Antibody Fv substitutions against a cellulose binding domain-containing protein

The target was a cellulose binding domain-containing protein from Actinomycetes, possibly one domain of a longer chain. All structures and binding outcomes here were predicted by computation, and none was measured.

Target sequence: MTGACSATIETTNSWPGGFQSNVTVRAGGSAVNGWTVKWTWPSGQTISSLWNGTQSVSGSSVTVRNADYNGSIAAGGSTMFGFTANGIAATPTATCTTP

Starting Fv: VH: EVQLVESGGGLIQPGGSLRLSCVVSGFSISDSFISWIRQAPGKGLEWVSVINDEGKTRYADSVKGRFTISRDSSQNTLYLQMNSLRAEDTAVYYCARLAPEGDAWGQGTLVTVSS VL: DIQMTQSPSPLSASVGDRVTITCQASQDIFQVLNWYQQKPGKAPKLLIHDAKKLQAGVPSRFSGSGSGTDFTFTISSLQPEDIATYYCQQNLRYPYTFGGGTKVEIK

Modelled complex:
Amino acid sequence: MTGACSATIETTNSWPGGFQSNVTVRAGGSAVNGWTVKWTWPSGQTISSLWNGTQSVSGSSVTVRNADYNGSIAAGGSTMFGFTANGIAATPTATCTTP
Amino acid sequence: EVQLVESGGGLIQPGGSLRLSCVVSGFSISDSFISWIRQAPGKGLEWVSVINDEGKTRYADSVKGRFTISRDSSQNTLYLQMNSLRAEDTAVYYCARLAPEGDAWGQGTLVTVSS
Amino acid sequence: DIQMTQSPSPLSASVGDRVTITCQASQDIFQVLNWYQQKPGKAPKLLIHDAKKLQAGVPSRFSGSGSGTDFTFTISSLQPEDIATYYCQQNLRYPYTFGGGTKVEIK
């Protein structure tokens, strides 16, 4: 997918009943102007707070779209959003799409 | 209810070794990231090391190769093995769980490295 | 490593003053920054996470702002119990580095 992006979820902190993650959004060989990241929680996790993006949740499926200020990513560049969540930390495979 | 208690500090000569312990109660160390953070007398905070909930470890460059963080989940205890100690390692050493819902710190244990 | 530069240090102010402490990261850390308070003889205490989110029980006179590389911590009206050293810390990537600290004193 020309202009495709990717997203990687990394757990940066955890405690009983909750965790914090960063999600790195990377442009491939072409610049990105707007991005959408999606994943499915495996074990009933719920997001409690999310920054640098706009979330939409349906069941265990999470969709995050870029904020007004981080949708443009130069070729080979990256941006980030993050969240805190309830549950046991997980790093599900995330997909990234562009308009 | 949540407590972290450090011990094992003391006076040691340069090149010596010490092992610090952090006994945890009120939560399981296997469920959390737990860090060692140090503060030299009259100085600022310096992050030293972390062990994550899967047992993976990270270190500050200043201690890498000399310090080893580990844990014993059956005793709910975190350790910091400190080898090849130098004068600049002199500090109060804290163990801490740094969670956004509320951090928890021990009282600290003083390590003095001096001839 | 991401270096964190704090200013001023030290800082003297009167009760009721607005106190502002700044923290600058050597790289973009988005909003992934915490503020800690350490009173003399005590362990540090987290006041603000993610640049601007106050911990439960923290008085509303404390606030944080900023993103990217430039961050600000504000005490809107300094109280005697706010005598402490304040530290910023980035927790974007290891090693999780602290600023050098700002000692706040009442003059």

Numbering runs sequentially along each chain. Binder residues are marked VH or VL, and unmarked residues belong to the target.

The starting VH sat on the strand from T11 to W15. VH F33 lay along T11 to S14, pairing its backbone with S14, which also hydrogen-bonded to VH D31 and VH D53. The third VH loop gathered around W15, and VH F27 and VH R97 met P16. VL covered a neighbouring patch, with VL F30 and VL L92 against M80 and VL D50 against W51. Each round was built on, and compared with, the best design so far, called the parent.

1. VH S32F was expected to hurt binding. The serine had only grazed S14, W15 and P16, and the phenylalanine variant could not be placed reliably on the target, so no contacts explained the result.

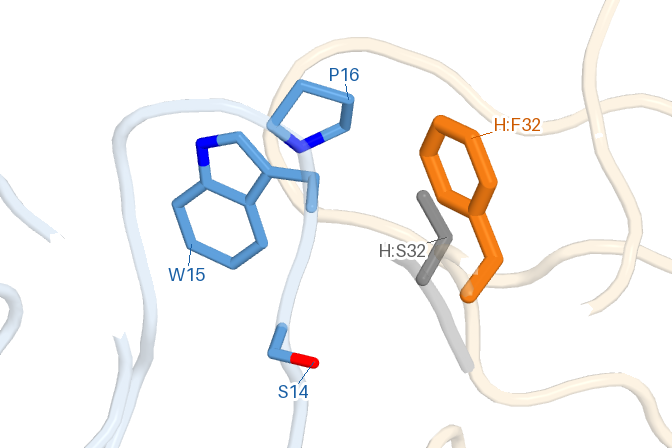
VH S32F beside target S14, W15 and P16, with the old side chain gray, the new one orange and target residues blue. The close-ups each come from a single predicted structure, whose polar contacts are dashed; the discussion ignores those that don't recur across predictions.

2. VH L98I was expected to make little difference, and the parent stayed. Both residues hydrogen-bonded to N13 through their backbone, a contact that a swap between similar hydrophobic side chains can readily preserve.

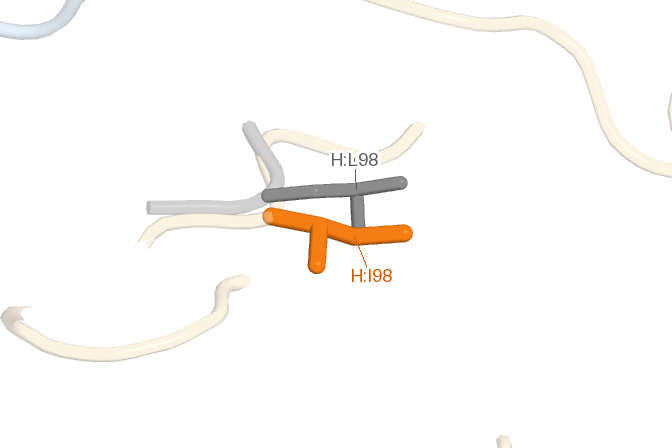
VH L98I, with no target residue near enough to be drawn.

3. With VL F30I, the expected effect was to hurt binding. Isoleucine still rested against M80, so no lost contact accounted for this. A flat ring may cover the methionine better than a short, branched chain.

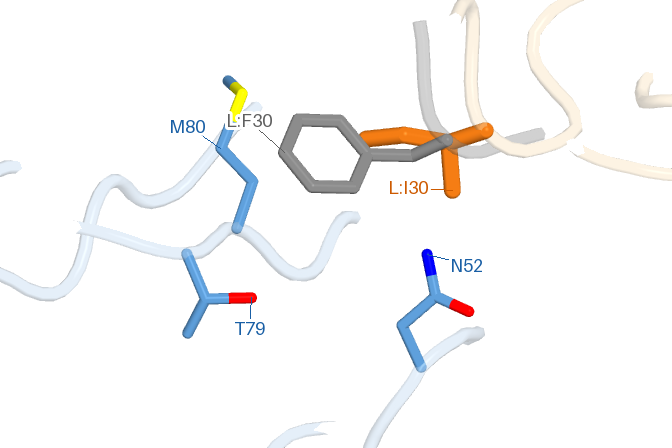
VL F30I with target N52, T79 and M80.

4. VH A99V+P100A was expected to hurt. The valine reached N13 as well as W15, but the alanine left W15 for Q20 and W51, and VL Y96 lost its hydrogen bond to T12. Removing proline may have loosened the loop, although neither substitution was tested alone.

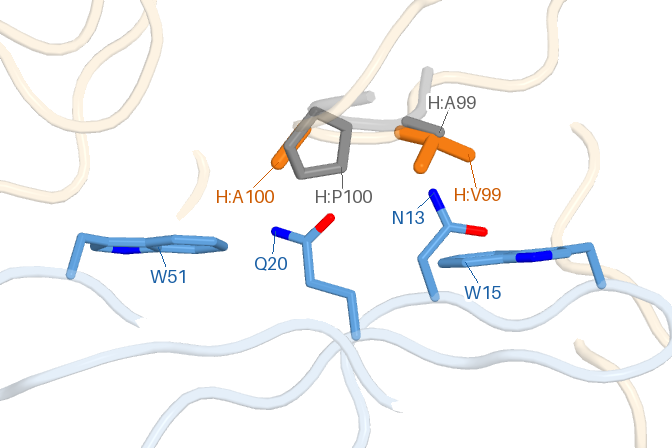
VH A99V+P100A with target N13, W15, Q20 and W51, the old binder laid onto the new pose.

5. VH F27I+P100R was expected to hurt badly. The original residues had leaned on P16 and W15, and the variant had no dependable pose. A long, charged arginine may be a poor substitute for proline against tryptophan, but the VH F27 ring was removed too.

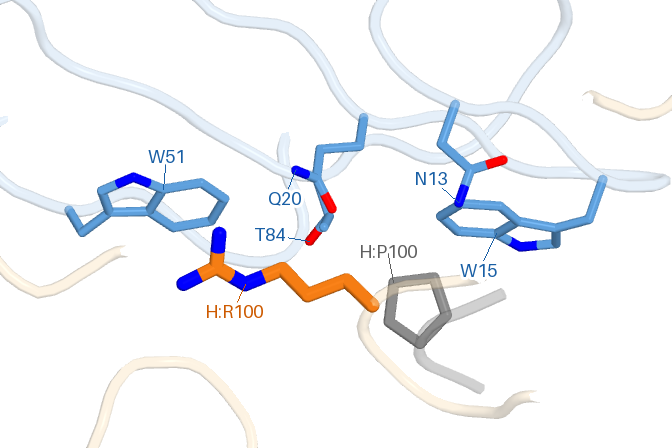
VH P100R with target N13, W15, Q20, W51 and T84.

6. VH F33Y+D53R was expected to hurt binding severely. It altered both the ring lying along T11 to S14 and an aspartate bonded to S14. No trustworthy pose emerged to show whether the added hydroxyl or the larger, oppositely charged arginine was responsible.

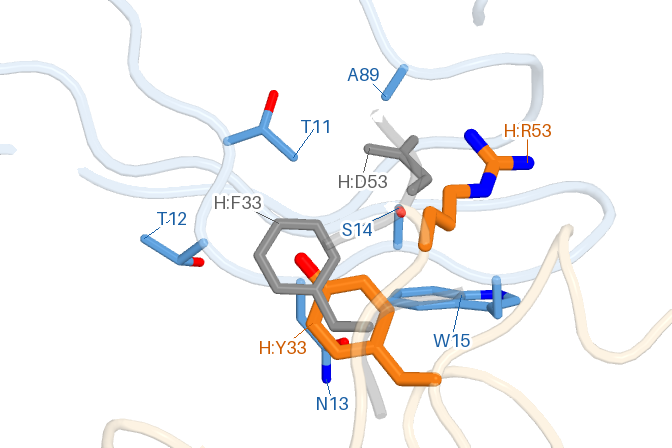
VH F33Y+D53R with target T11 to W15 and A89.

7. VL Q31H+Y96R was expected to help, and it became the parent. Where glutamine had just brushed W51, histidine packed against it and hydrogen-bonded to S49. The arginine gave up tyrosine's bond to the T12 backbone, while VL D50 gained a bond to S49 and VL N91 one to Q20. A small polar ring plausibly suited a tryptophan flanked by serine, though the two substitutions shared the credit.

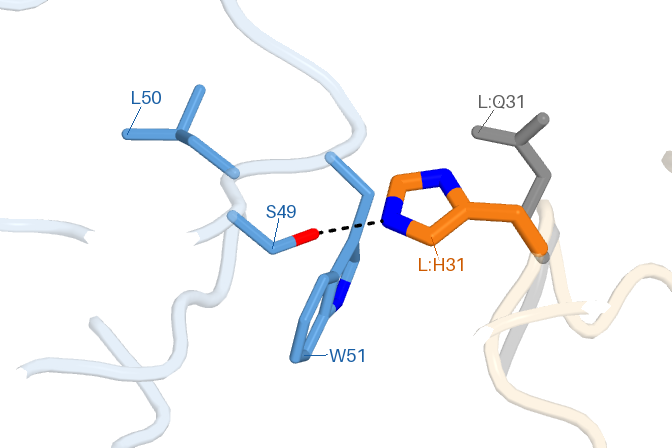
VL Q31H with target S49, L50 and W51, the old binder laid onto the new pose.

8. VH F33Q on its own was expected to hurt greatly. Glutamine added hydrogen bonds to T12 and S14 but lost the packing along T11 to S14. The pose shifted, and the parent's salt bridge between VH R58 and E10 disappeared. Covering this strand apparently mattered more than adding polar bonds, which must compete with water.

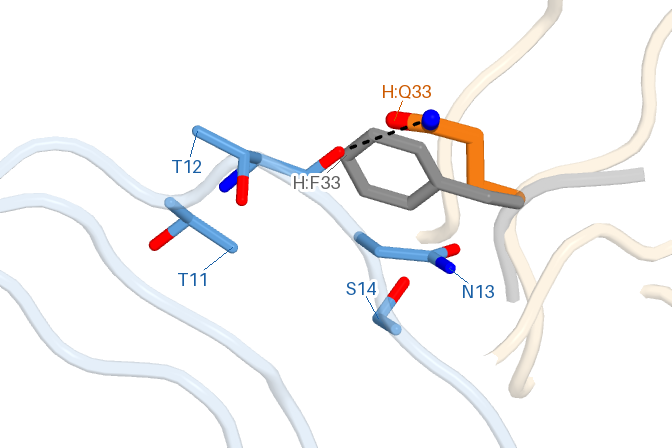
VH F33Q with target T11 to S14.

9. For VL D50T+R96N, the expectation was that it would hurt considerably. Threonine lay against W51 in place of aspartate's bond to S49, and asparagine lost even arginine's light touch on T12, N13 and Q20. The E10 salt bridge also went. Either shorter reach or altered charge could have contributed.

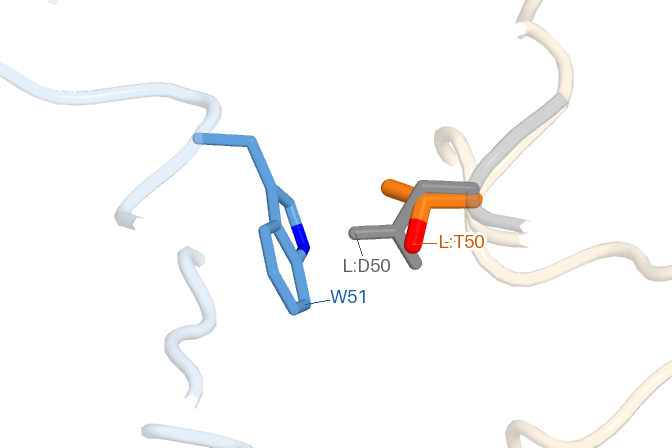
VL D50T with target W51, the old binder laid onto the new pose.

10. VL L92F was expected to hurt markedly. In this parent the leucine nestled against W51, whereas phenylalanine only skimmed N22, and VL D50 lost its bond to S49. The rigid ring probably could not fit where the branched chain had.

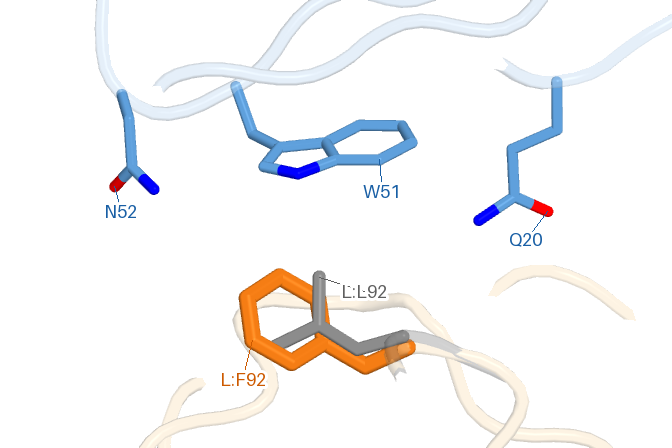
VL L92F with target Q20, W51 and N52.

11. VL D50E was expected neither to help nor to hurt, and was not kept. Glutamate retained the negative charge and the hydrogen bond to S49, suggesting that the site tolerated one extra carbon.

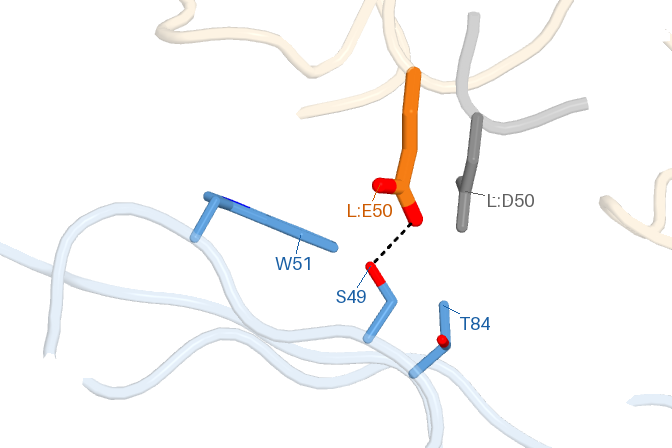
VL D50E with target S49, W51 and T84.

12. VH F33S+E101R was expected to hurt. Serine made several hydrogen bonds with S14, but its packing shrank to N13 alone. The arginine, like the glutamate before it, stayed at the fringe near N86, and VL D50 let go of S49. Lost strand coverage was a likely cause, though the charge reversal could have played a part.

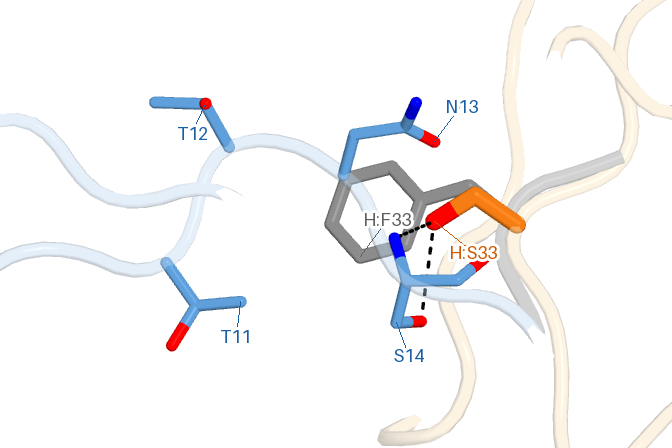
VH F33S with target T11 to S14.

13. VH F33W was expected to help and was carried forward. Tryptophan kept the same packing on T11 to S14 and the same backbone pairing with S14. With no new partner to explain the gain, the likeliest reading was that its larger ring covered the strand more fully.

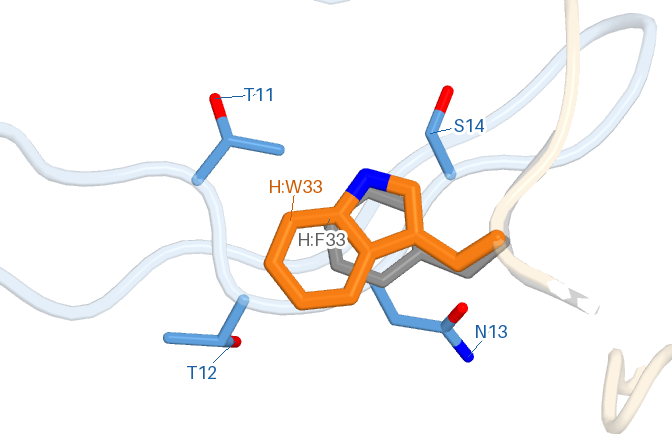
VH F33W with target T11 to S14.

14. VH S32Y+D53N was expected to hurt substantially. Tyrosine settled onto W15 and P16, which serine had hardly reached. Asparagine bonded to S14, where this parent's aspartate had no stable contact. However, VH W33 traded its backbone pairing with S14 for another hydrogen bond to that residue, VH R97 left P16, and VL H31 lost S49.

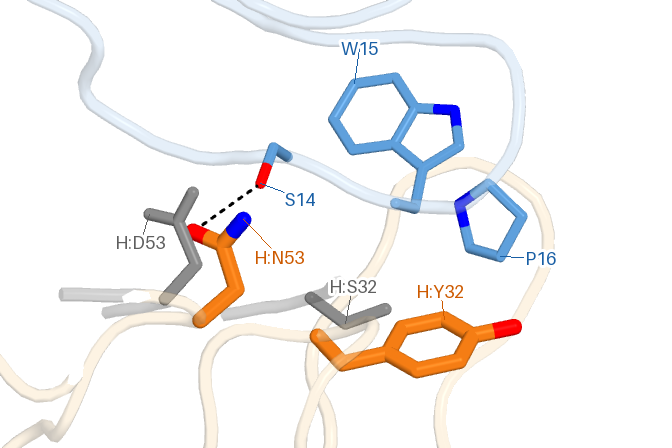
VH S32Y+D53N with target S14, W15 and P16.

15. VH S32Y+E54K+L98I with VL V32L was expected to help, giving a new parent. Tyrosine again covered W15 and P16, surfaces suited to a ring, and the retained VH D53 bonded to S14. The lysine came only faintly into contact with A89, isoleucine kept the backbone bond to N13, and leucine took over valine's packing on W51. The three losses of round 14 recurred, so they alone could not explain that result. Either VH D53N had been costly or the additional substitutions here compensated, and no single one could be credited.

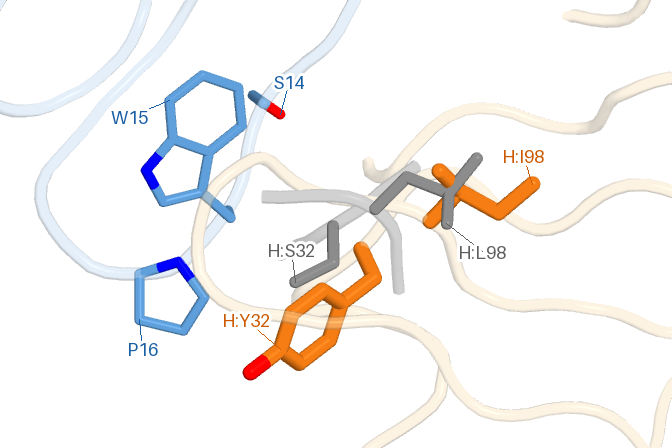
VH S32Y+L98I with target S14, W15 and P16.

16. Reverting one position with VL H31Q was expected to hurt. Histidine had packed on W51, while glutamine only glanced off S49 and W51. This parent already lacked the histidine's bond to S49, which pointed to ring packing as its useful contribution.

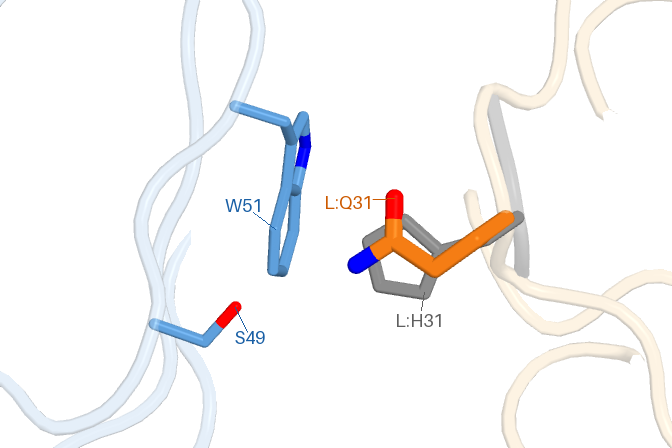
VL H31Q with target S49 and W51.

17. VH W33N+D53H with VL F30N+Y94L was expected to hurt heavily. In VH, asparagine replaced broad strand coverage with hydrogen bonds and packing on N13 alone, and histidine touched S14 and A89 without aspartate's bond. VL N30 kept W51 but lost N52 and M80, and VL L94 lacked tyrosine's bond to the T12 backbone. Removing three aromatic side chains probably cost too much packing, though their shares were unknown.

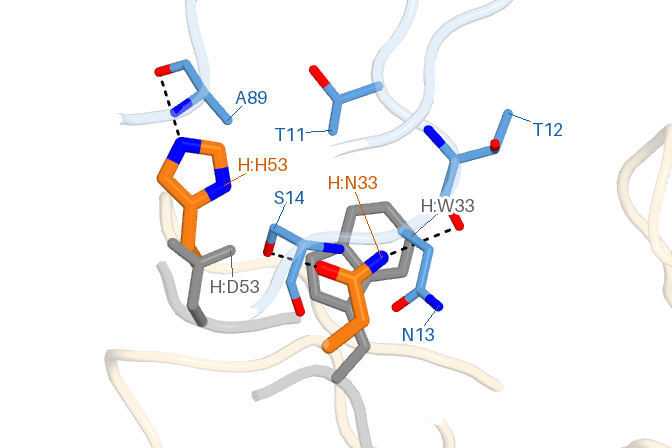
VH W33N+D53H with target T11 to S14 and A89.

18. VH Y32S+W33F with VL F30Y+H31Q was expected to hurt a great deal. Serine withdrew from W15 and P16, phenylalanine put a smaller ring on the strand, and VH D53 lost its bond to S14. VL Y30 held N52 and M80 but not W51, while VL Q31 still met W51. The outcome agreed with rounds 13 and 16, but did not isolate VL F30Y.

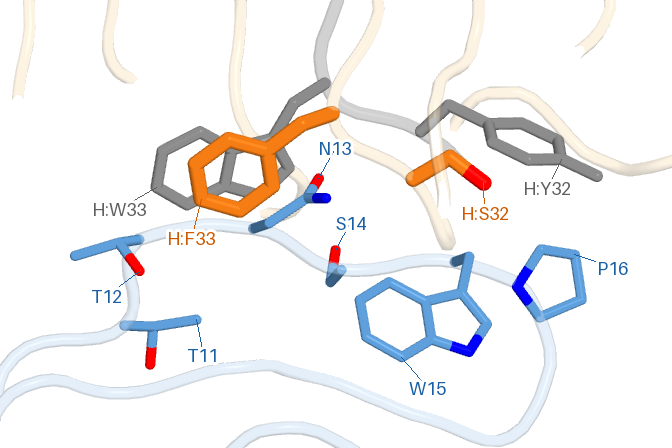
VH Y32S+W33F with target T11 to P16.

The best design overall came from round 15 and carried VH S32Y+F33W+E54K+L98I and VL Q31H+V32L+Y96R. It was predicted to bind far better than the starting design, with a confidently modelled interface.

Final Fv: VH: EVQLVESGGGLIQPGGSLRLSCVVSGFSISDYWISWIRQAPGKGLEWVSVINDKGKTRYADSVKGRFTISRDSSQNTLYLQMNSLRAEDTAVYYCARIAPEGDAWGQGTLVTVSS VL: DIQMTQSPSPLSASVGDRVTITCQASQDIFHLLNWYQQKPGKAPKLLIHDAKKLQAGVPSRFSGSGSGTDFTFTISSLQPEDIATYYCQQNLRYPRTFGGGTKVEIK

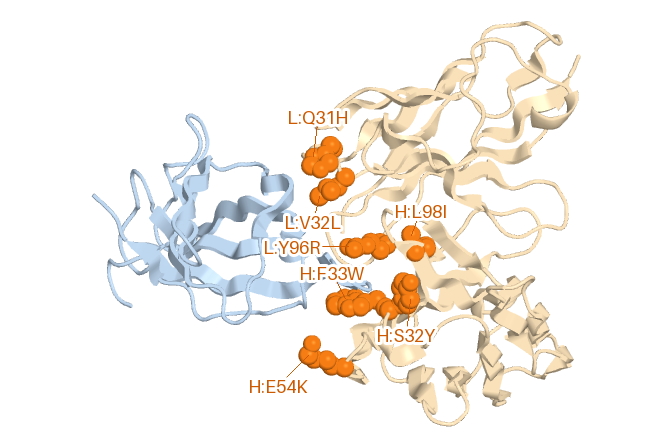
The final complex, with the target pale blue, the binder pale orange and side chains that differ from the start shown as orange spheres.

For this target, the predictions favored broad packing over two patches. Along T11 to S14 they favored a large aromatic at VH 33, with tryptophan ahead of phenylalanine. VH Y32, VH A99 and VH P100 covered neighbouring W15, although the tyrosine helped only as part of a combination. Around W51 and M80 they favored phenylalanine at VL 30, histidine at VL 31 and leucine at VL 92, with VL L32 adding packing in the final model.

Polar contacts framed these patches: VH D53 with S14, VH R58 with E10, and VL Y94 and VL R96 with the T12 backbone. The backbones of VH I98, VL N91 and VL L92 bonded to N13, Q20 and N22, respectively. Leucine or isoleucine served equally at VH 98, as did aspartate or glutamate at VL 50.

The predictions disfavored trading the VH 33 ring for polar side chains, even ones that made more hydrogen bonds, and disfavored phenylalanine at VL 92 or, in the starting design, at VH 32. Every variant replacing VH D53 or VH P100 was also expected to hurt, though each carried other substitutions.